Q: The target is a DUF4258 domain-containing protein from Cyanophyceae: MENFRYQLTEHASEQVSKRNIQLEWIEQVLQSPIKTKPDDKDPELRAAYGVIPEKDDRILRVVYNFTVEPWKIVTAHFDRNATSKHKRGLL

The starting binder is a nanobody, numbered sequentially along its chain: QLQLVESGGGLVQAGGSLRLSCTASGSGDSMGWFRQGPGKEREFVASIRISTGTPYYVDSVKGRFTISRDNAKNTLYLQMNSLKSEDTAVYYCAAYTLEGLILSIHWGKGTRVTVSS

The predicted pose of the binder on its target:
Amino acid sequence: MENFRYQLTEHASEQVSKRNIQLEWIEQVLQSPIKTKPDDKDPELRAAYGVIPEKDDRILRVVYNFTVEPWKIVTAHFDRNATSKHKRGLL
Amino acid sequence: QLQLVESGGGLVQAGGSLRLSCTASGSGDSMGWFRQGPGKEREFVASIRISTGTPYYVDSVKGRFTISRDNAKNTLYLQMNSLKSEDTAVYYCAAYTLEGLILSIHWGKGTRVTVSS
Repeated sequence: MENFRYQLTEHASEQVSKRNIQLEWIEQVLQSPIKTKPDDKDPELRAAYGVIPEKDDRILRVVYNFTVEPWKIVTAHFDRNATSKHKRGLL
Repeated sequence: QLQLVESGGGLVQAGGSLRLSCTASGSGDSMGWFRQGPGKEREFVASIRISTGTPYYVDSVKGRFTISRDNAKNTLYLQMNSLKSEDTAVYYCAAYTLEGLILSIHWGKGTRVTVSS
């Protein structure tokens, strides 16, 4: 696999640091999401959802701007609603 | 440019052990191991946060694999015990760097592990 690069907003960088979100989790979600969907309000944004097994199968939600190169990560957080849906087979 | 070279792969009987090494020209903020089995997608195996030494493992390897790092040698290790045929894969070392607002991911070329019954 070739080397990849992403950029982060300052907000996303702060979220990653403050919430102790590992960089490899972000990359894994962007590369192999279980679900993606467009943002309801901003057509340049997508949300990617991925399972993080080492965090009790919690769902990490990564919002990114796919219209710029490299893709710009806007926010990342563990999504309680998505986690609940996933564990019930509904995500 | 961060360079990663894996070694230690080979042929081993089920129940056996192997230790993989990844020599790096730098450390990054996080390093880890991924693997790709025949006809399968690449999957996460283990990672370590360089600043804290905190490890993370996929559930299927917990208790069997141990990730560690020798900071003086810039070498990442994966000790693989109680190997199963399901562990057969090419194992890749990866390093993740966040410099300012740029996240970069660097990959090694991989080392092959074959677990025979």

A: All the structures and binding effects discussed here are computed predictions, not measurements.

Q: Binder Ser30 hydrogen-bonds to Glu24, on a target helix. What does S30N do?

A: The variant is a poorer predicted binder than the starting design, which remains the running best. Asn30 hydrogen-bonds to target Gln22 as well as Glu24, and binder Trp107 gains a hydrogen bond to the backbone of target Glu2. However, binder Ser47 stops packing against Glu24, so the longer side chain may unsettle the fit around that glutamate.

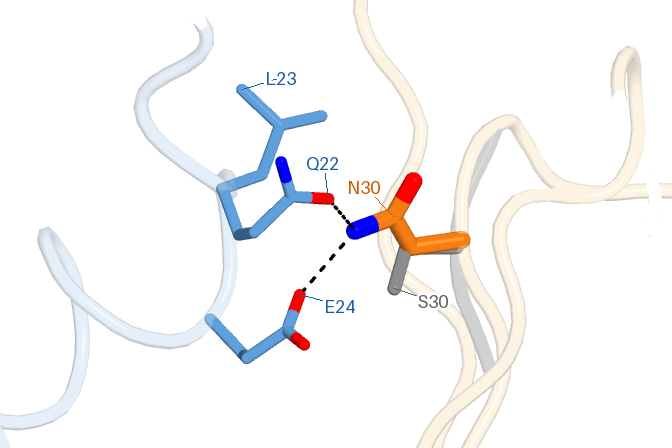
S30N beside target Gln22, Leu23 and Glu24, with the old side chain in gray, the new one in orange and target residues in blue. The close-ups each come from a single predicted structure, whose polar contacts are dashed; only those that persist from model to model count as bonds in the text.

Q: Binder Leu103 makes a backbone hydrogen bond with target Tyr6 and packs against Tyr6 and Leu23. How does L103A fare?

A: It scores below the running best. Ala103 keeps the backbone bond and still touches Tyr6, but no longer reaches Leu23. Binder Phe34, Ser47 and Leu98 also lose their packing with target Gln28, Glu24 and Leu8, respectively. A methyl group is probably too small to cover this hydrophobic patch.

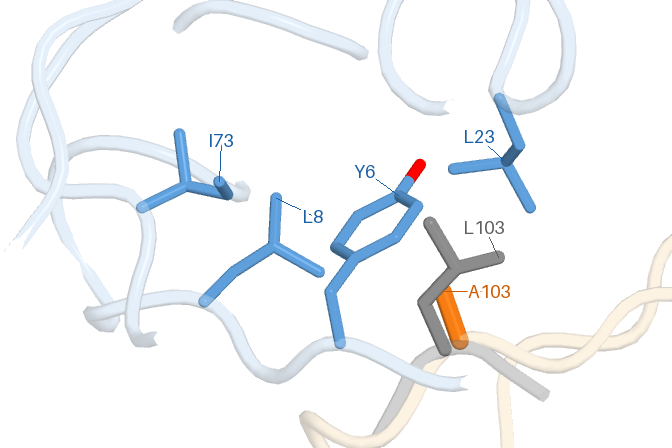
L103A among target Tyr6, Leu8, Leu23 and Ile73.

Q: What about T97L, where the binder's threonine only grazes target Leu23?

A: The substitution is predicted to be neutral and is not carried forward. Leu97 makes no lasting contact with the target, so its extra hydrophobic surface probably has nothing to bury itself against.

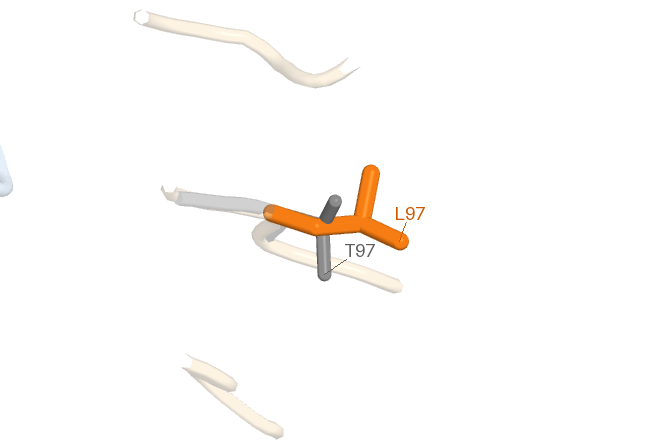
T97L, with no target residue close enough to be drawn.

Q: Binder Tyr96 lies against target Leu23, Glu24 and Glu27, and hydrogen-bonds to Glu27. What happens with Y96F?

A: This variant is expected to be a weaker binder than the running best. The ring keeps its packing partners, but without a hydroxyl it loses the bond to Glu27. Binder Phe34 and Phe44 now touch target Glu24, and binder Val58 touches target Pro53, while binder Tyr56 parts from target Trp25. The gains apparently do not offset the losses.

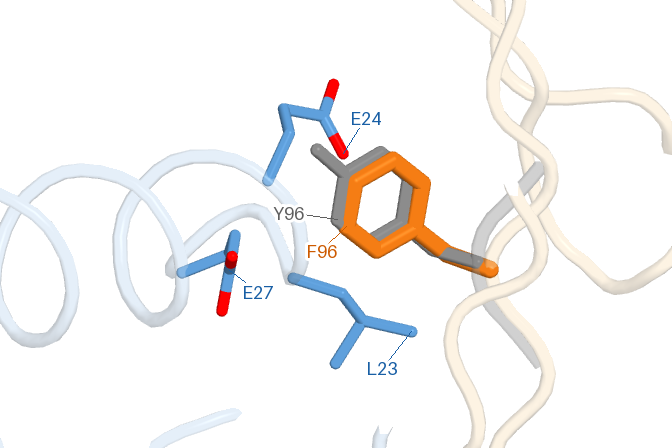
Y96F against target Leu23, Glu24 and Glu27.

Q: Binder Tyr56 rests on target Gln22 and Trp25, and binder Ser104 brushes target Phe4 and Arg5. Binder Ile105 pairs its backbone with Phe4 and packs against target Phe4, Tyr6 and Glu27. What comes of Y56H+S104K+I105L?

A: It scores far below the running best. The binder cannot be placed reliably on the target, so there are no new contacts to interpret, and no single substitution can be blamed.

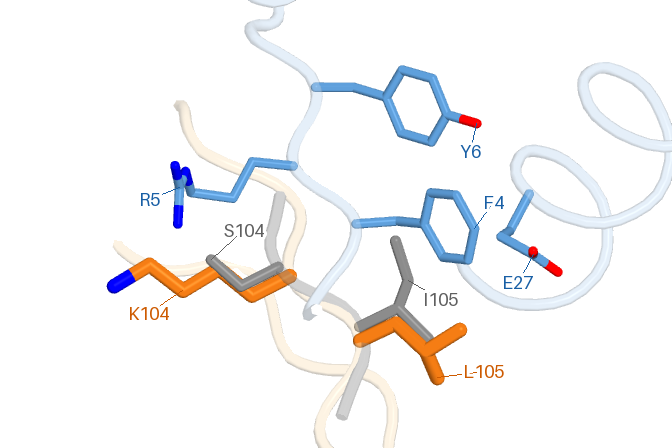
I105L and S104K near target Phe4, Arg5, Tyr6 and Glu27.

Q: And I105V alone, shortening that same side chain next to target Phe4, Tyr6 and Glu27?

A: That gives a better predicted binder, which becomes the running best. Val105 retains the backbone bond to Phe4 and the packing against Glu27, but no longer packs against Phe4 or Tyr6. Binder Trp107 gains a hydrogen bond to the backbone of target Glu2. Valine keeps the beta-branching that suits an extended strand, and its smaller size may let this stretch settle more comfortably.

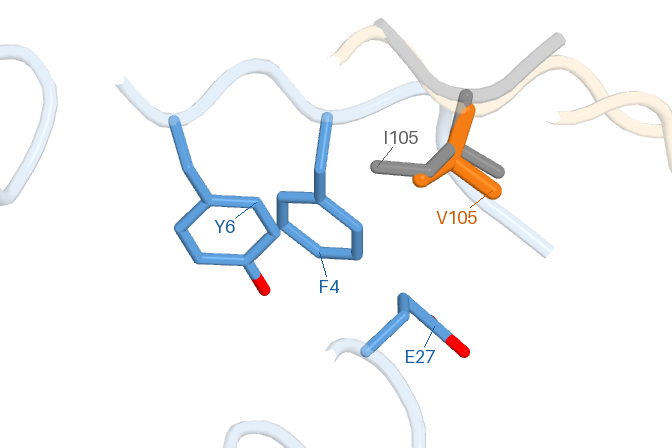
I105V beside target Phe4, Tyr6 and Glu27.

Q: With Val105 in place, what does Y96H+L98F+H106T do? Binder Tyr96 contacts target Leu23, Glu24 and Glu27, binder Leu98 sits against target Leu8 and Leu23, and binder His106 touches target Asn3.

A: The combination is predicted to be strongly deleterious and is dropped. No dependable binding arrangement emerges. Histidine may be too polar at position 96, or phenylalanine too bulky at 98, but the effects of the three substitutions cannot be separated.

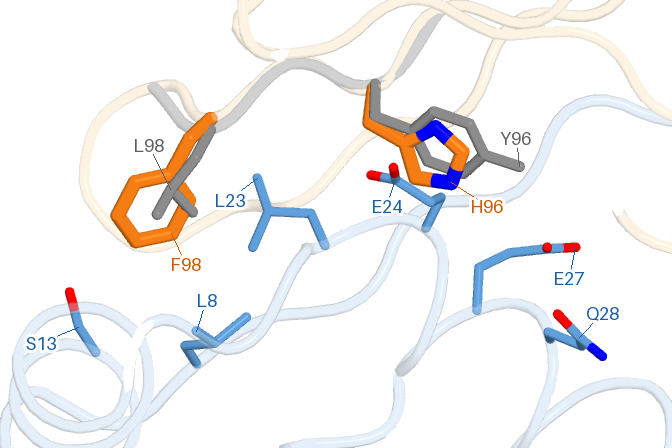
Y96H and L98F with target Leu8, Ser13, Leu23, Glu24, Glu27 and Gln28.

Q: Binder Tyr96 still packs against target Leu23, Glu24 and Glu27 and hydrogen-bonds to Glu27. How does Y96F fare in the design carrying Val105?

A: Here it is a much poorer predicted binder than the running best. Phe96 stays against Glu24 and Glu27, but loses the hydrogen bond and the contact with Leu23. Binder Arg42 loses a salt bridge with Glu27, and binder Phe44 leaves target Glu54. In this setting, the hydroxyl may help hold the ring and Glu27 in position.

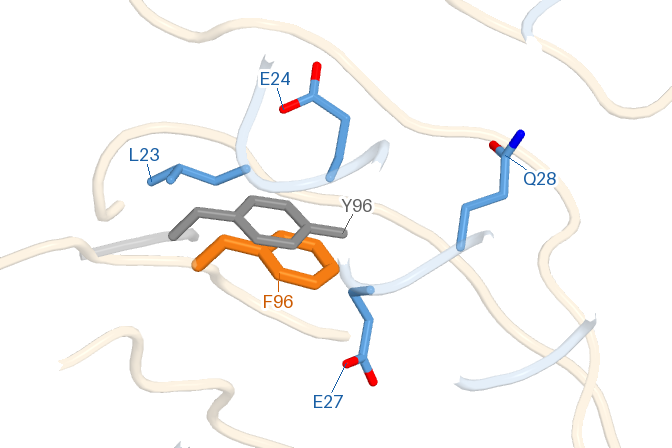
Y96F beside target Leu23, Glu24, Glu27 and Gln28.

Q: In the running best, binder Tyr56 hydrogen-bonds to target Gln22 and packs against Gln22, Trp25 and Glu54. What about Y56K?

A: The variant scores below the running best. Lys56 still lies along Gln22 and Trp25, but the hydrogen bond and the Glu54 contact are gone, and no salt bridge replaces them. A flat aromatic ring probably covers this surface better than a flexible chain.

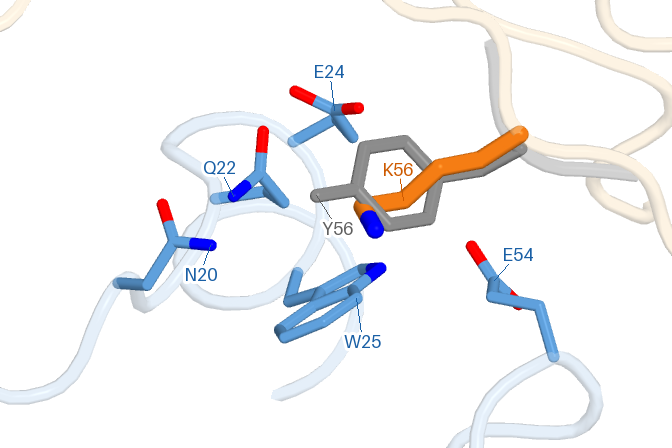
Y56K among target Asn20, Gln22, Glu24, Trp25 and Glu54.

Q: What does L103W do, enlarging the binder leucine that pairs with target Tyr6 and packs against Tyr6 and Leu23?

A: It is expected to make a much weaker binder, and the model finds no trustworthy placement. Tryptophan is probably too large for the space. Taken with the alanine variant, this suggests a site that suits a medium-sized hydrophobic side chain.

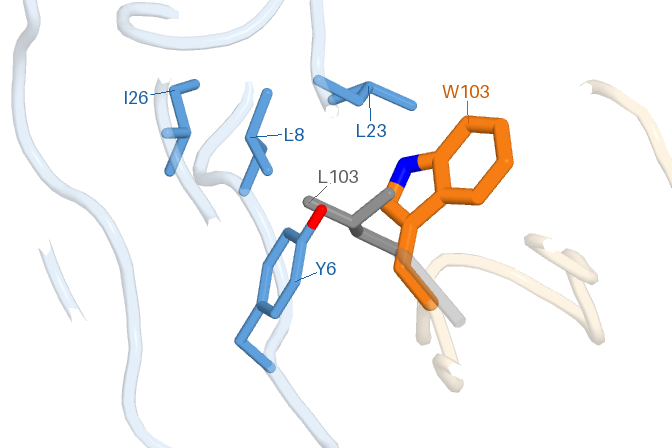
L103W among target Tyr6, Leu8, Leu23 and Ile26.

Q: Binder Arg49 hydrogen-bonds to Asn20 and Gln22 in a target loop. What is the effect of R49N?

A: It is predicted to be beneficial, and joins I105V in the running best. Asn49 keeps the bond to Gln22 and gives up the one to Asn20. The contacts alone do not explain the gain, though a short amide may cost less to hold in place than a long, flexible arginine.

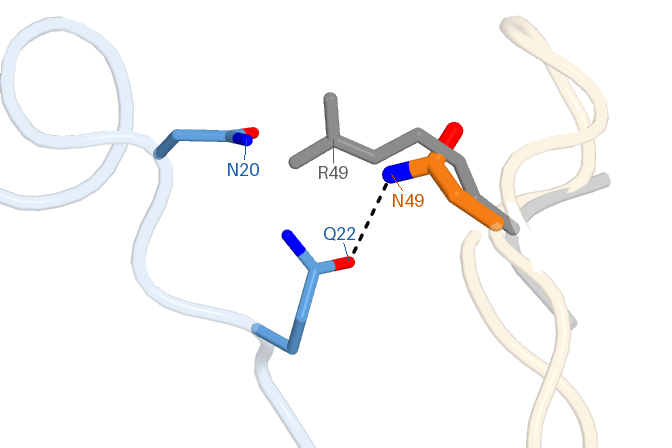
R49N near target Asn20 and Gln22.

Q: How about G28A+S30N+Y96F? Binder Gly28 has no persistent target contact, Ser30 hydrogen-bonds to target Glu24, and binder Tyr96 packs against target Leu23, Glu24 and Glu27 while bonding to Glu27.

A: This variant scores above the running best, and all three substitutions are carried forward. Ala28 makes no stable contact either. Asn30 hydrogen-bonds to target Gln22 and Glu24 and packs against Glu24, while Phe96 keeps the ring's packing without the bond to Glu27. S30N and Y96F are each predicted to be deleterious alone in earlier designs, so their effects seem to depend on context. That could mean each other, Ala28 or the earlier substitutions, and no single change can take the credit.

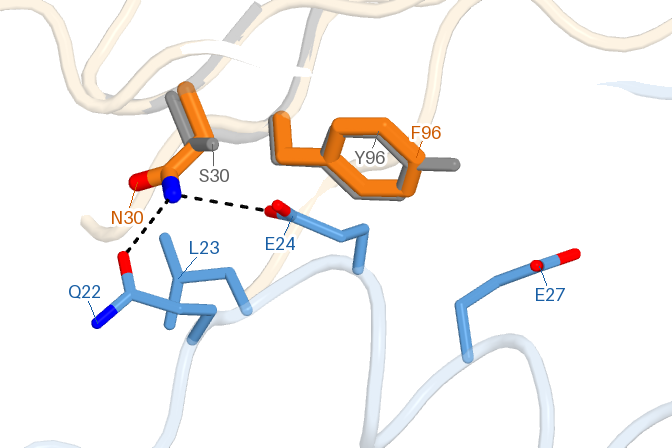
Y96F and S30N with target Gln22, Leu23, Glu24 and Glu27.

Q: Binder Ser47 hydrogen-bonds to target Glu24 and packs against it. What happens with S47N?

A: The result is a far poorer predicted binder. Asn47 makes the same kinds of contact with Glu24, so the contacts do not account for the drop. One possibility is that the larger side chain fits only with strain.

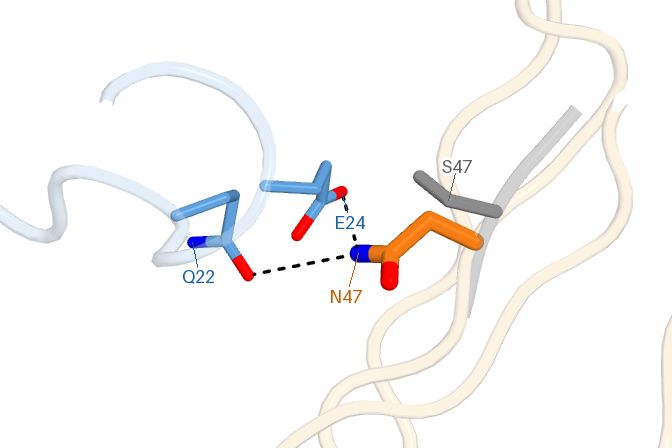
S47N beside target Gln22 and Glu24.

Q: Binder Asp29 rests against target Leu23, which binder Thr97 only skims, and binder Asn30 bonds to target Gln22 and Glu24. What does D29N+N30V+T97V do?

A: It scores far below the running best. Asn29 still touches Leu23, Val97 has no consistent target contact, and Val30 merely brushes Leu23 and Glu24. Binder Asn49 also loses its bond to Gln22, and binder Leu98 its packing with target Leu8. Losing the amide at position 30 is a plausible cause, though this variant alone cannot establish that.

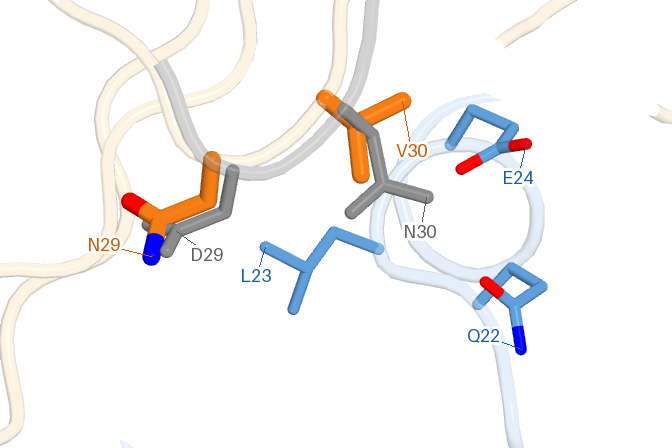
N30V and D29N near target Gln22, Leu23 and Glu24.

Q: What about N49T, at the binder asparagine that hydrogen-bonds to target Gln22?

A: A weaker binder is expected, so Asn49 stays. Thr49 also bonds to Gln22, leaving the difference unexplained by the contacts. The amide may simply meet its partner with better geometry.

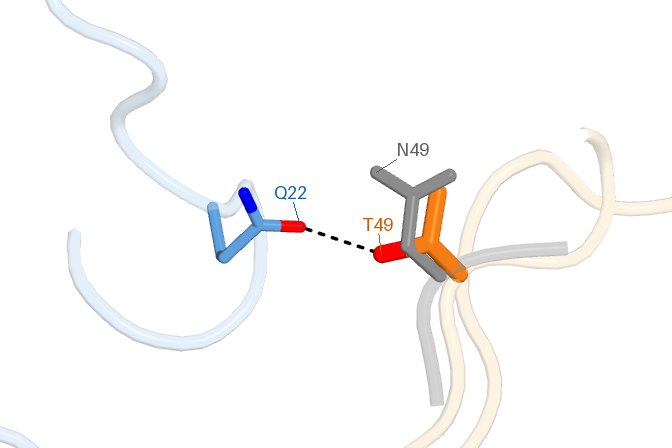
N49T beside target Gln22.

Q: Binder Ile102 packs against Gln7 on the target strand. How does I102Q fare?

A: The substitution is predicted to be deleterious. Gln102 makes only glancing contact with target Arg5, Tyr6 and Gln7. Isoleucine probably packs better against the nonpolar part of Gln7, and its branching may help keep the binder's backbone extended.

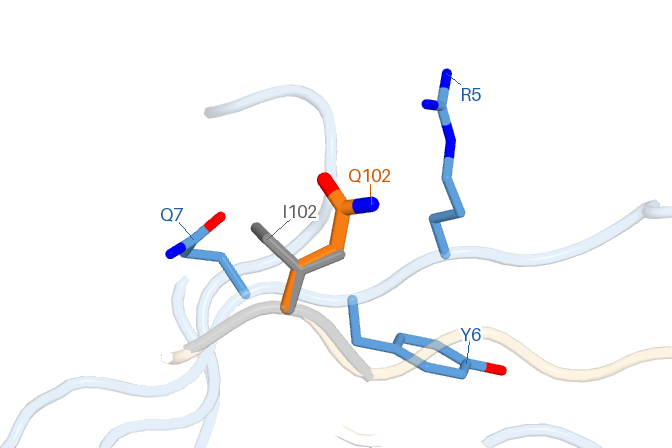
I102Q alongside target Arg5, Tyr6 and Gln7.

Q: And N30V by itself, replacing the binder asparagine that bonds to target Gln22 and Glu24 and packs against Glu24?

A: It is a much poorer predicted binder than the running best. Val30 hardly reaches Glu24, and again binder Asn49 loses target Gln22 and binder Leu98 loses target Leu8. N30V is therefore enough for a large predicted loss without D29N or T97V, probably because valine's side chain cannot form the hydrogen bonds that organize this region.

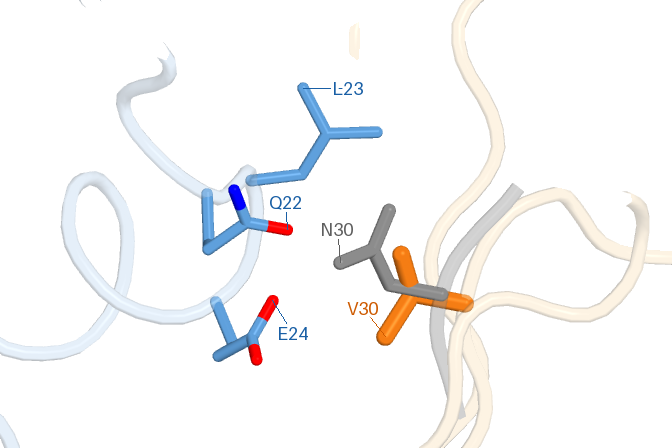
N30V beside target Gln22, Leu23 and Glu24.

Q: Which design comes out best overall?

A: The one carrying G28A+S30N+R49N+Y96F+I105V, a far better predicted binder than the starting design, with a confidently modelled interface. Its sequence is: QLQLVESGGGLVQAGGSLRLSCTASGSADNMGWFRQGPGKEREFVASINISTGTPYYVDSVKGRFTISRDNAKNTLYLQMNSLKSEDTAVYYCAAFTLEGLILSVHWGKGTRVTVSS

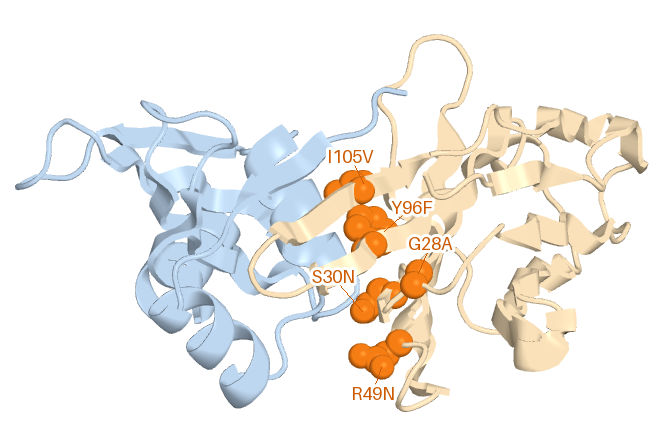
The whole final complex, with the target in pale blue, the binder in pale orange and the side chains that differ from the start as orange spheres.

Q: What does this target want from a binder?

A: The predictions favor an extended binder segment in which Leu101, Leu103 and Val105 pair backbone to backbone with target Leu8, Tyr6 and Phe4, while binder Trp107 holds the target's N-terminus. This segment does best with moderately sized hydrophobic side chains: isoleucine over glutamine at 102, leucine over alanine or tryptophan at 103, and valine over isoleucine at 105.

They also favor covering target Leu23 with binder Leu98, Leu103 and an aromatic ring at 96, and laying binder Tyr56, rather than lysine, across target Gln22, Trp25 and Glu54. Phenylalanine at 96 is favored only in combination with other substitutions, so removing that hydroxyl on its own is risky.

Around target Gln22 and Glu24, the predictions prefer short polar side chains on the binder: serine at 47, asparagine at 49 and, in the final context, asparagine at 30. They argue against valine at 30, enlarging 47 to asparagine, and either arginine or threonine at 49.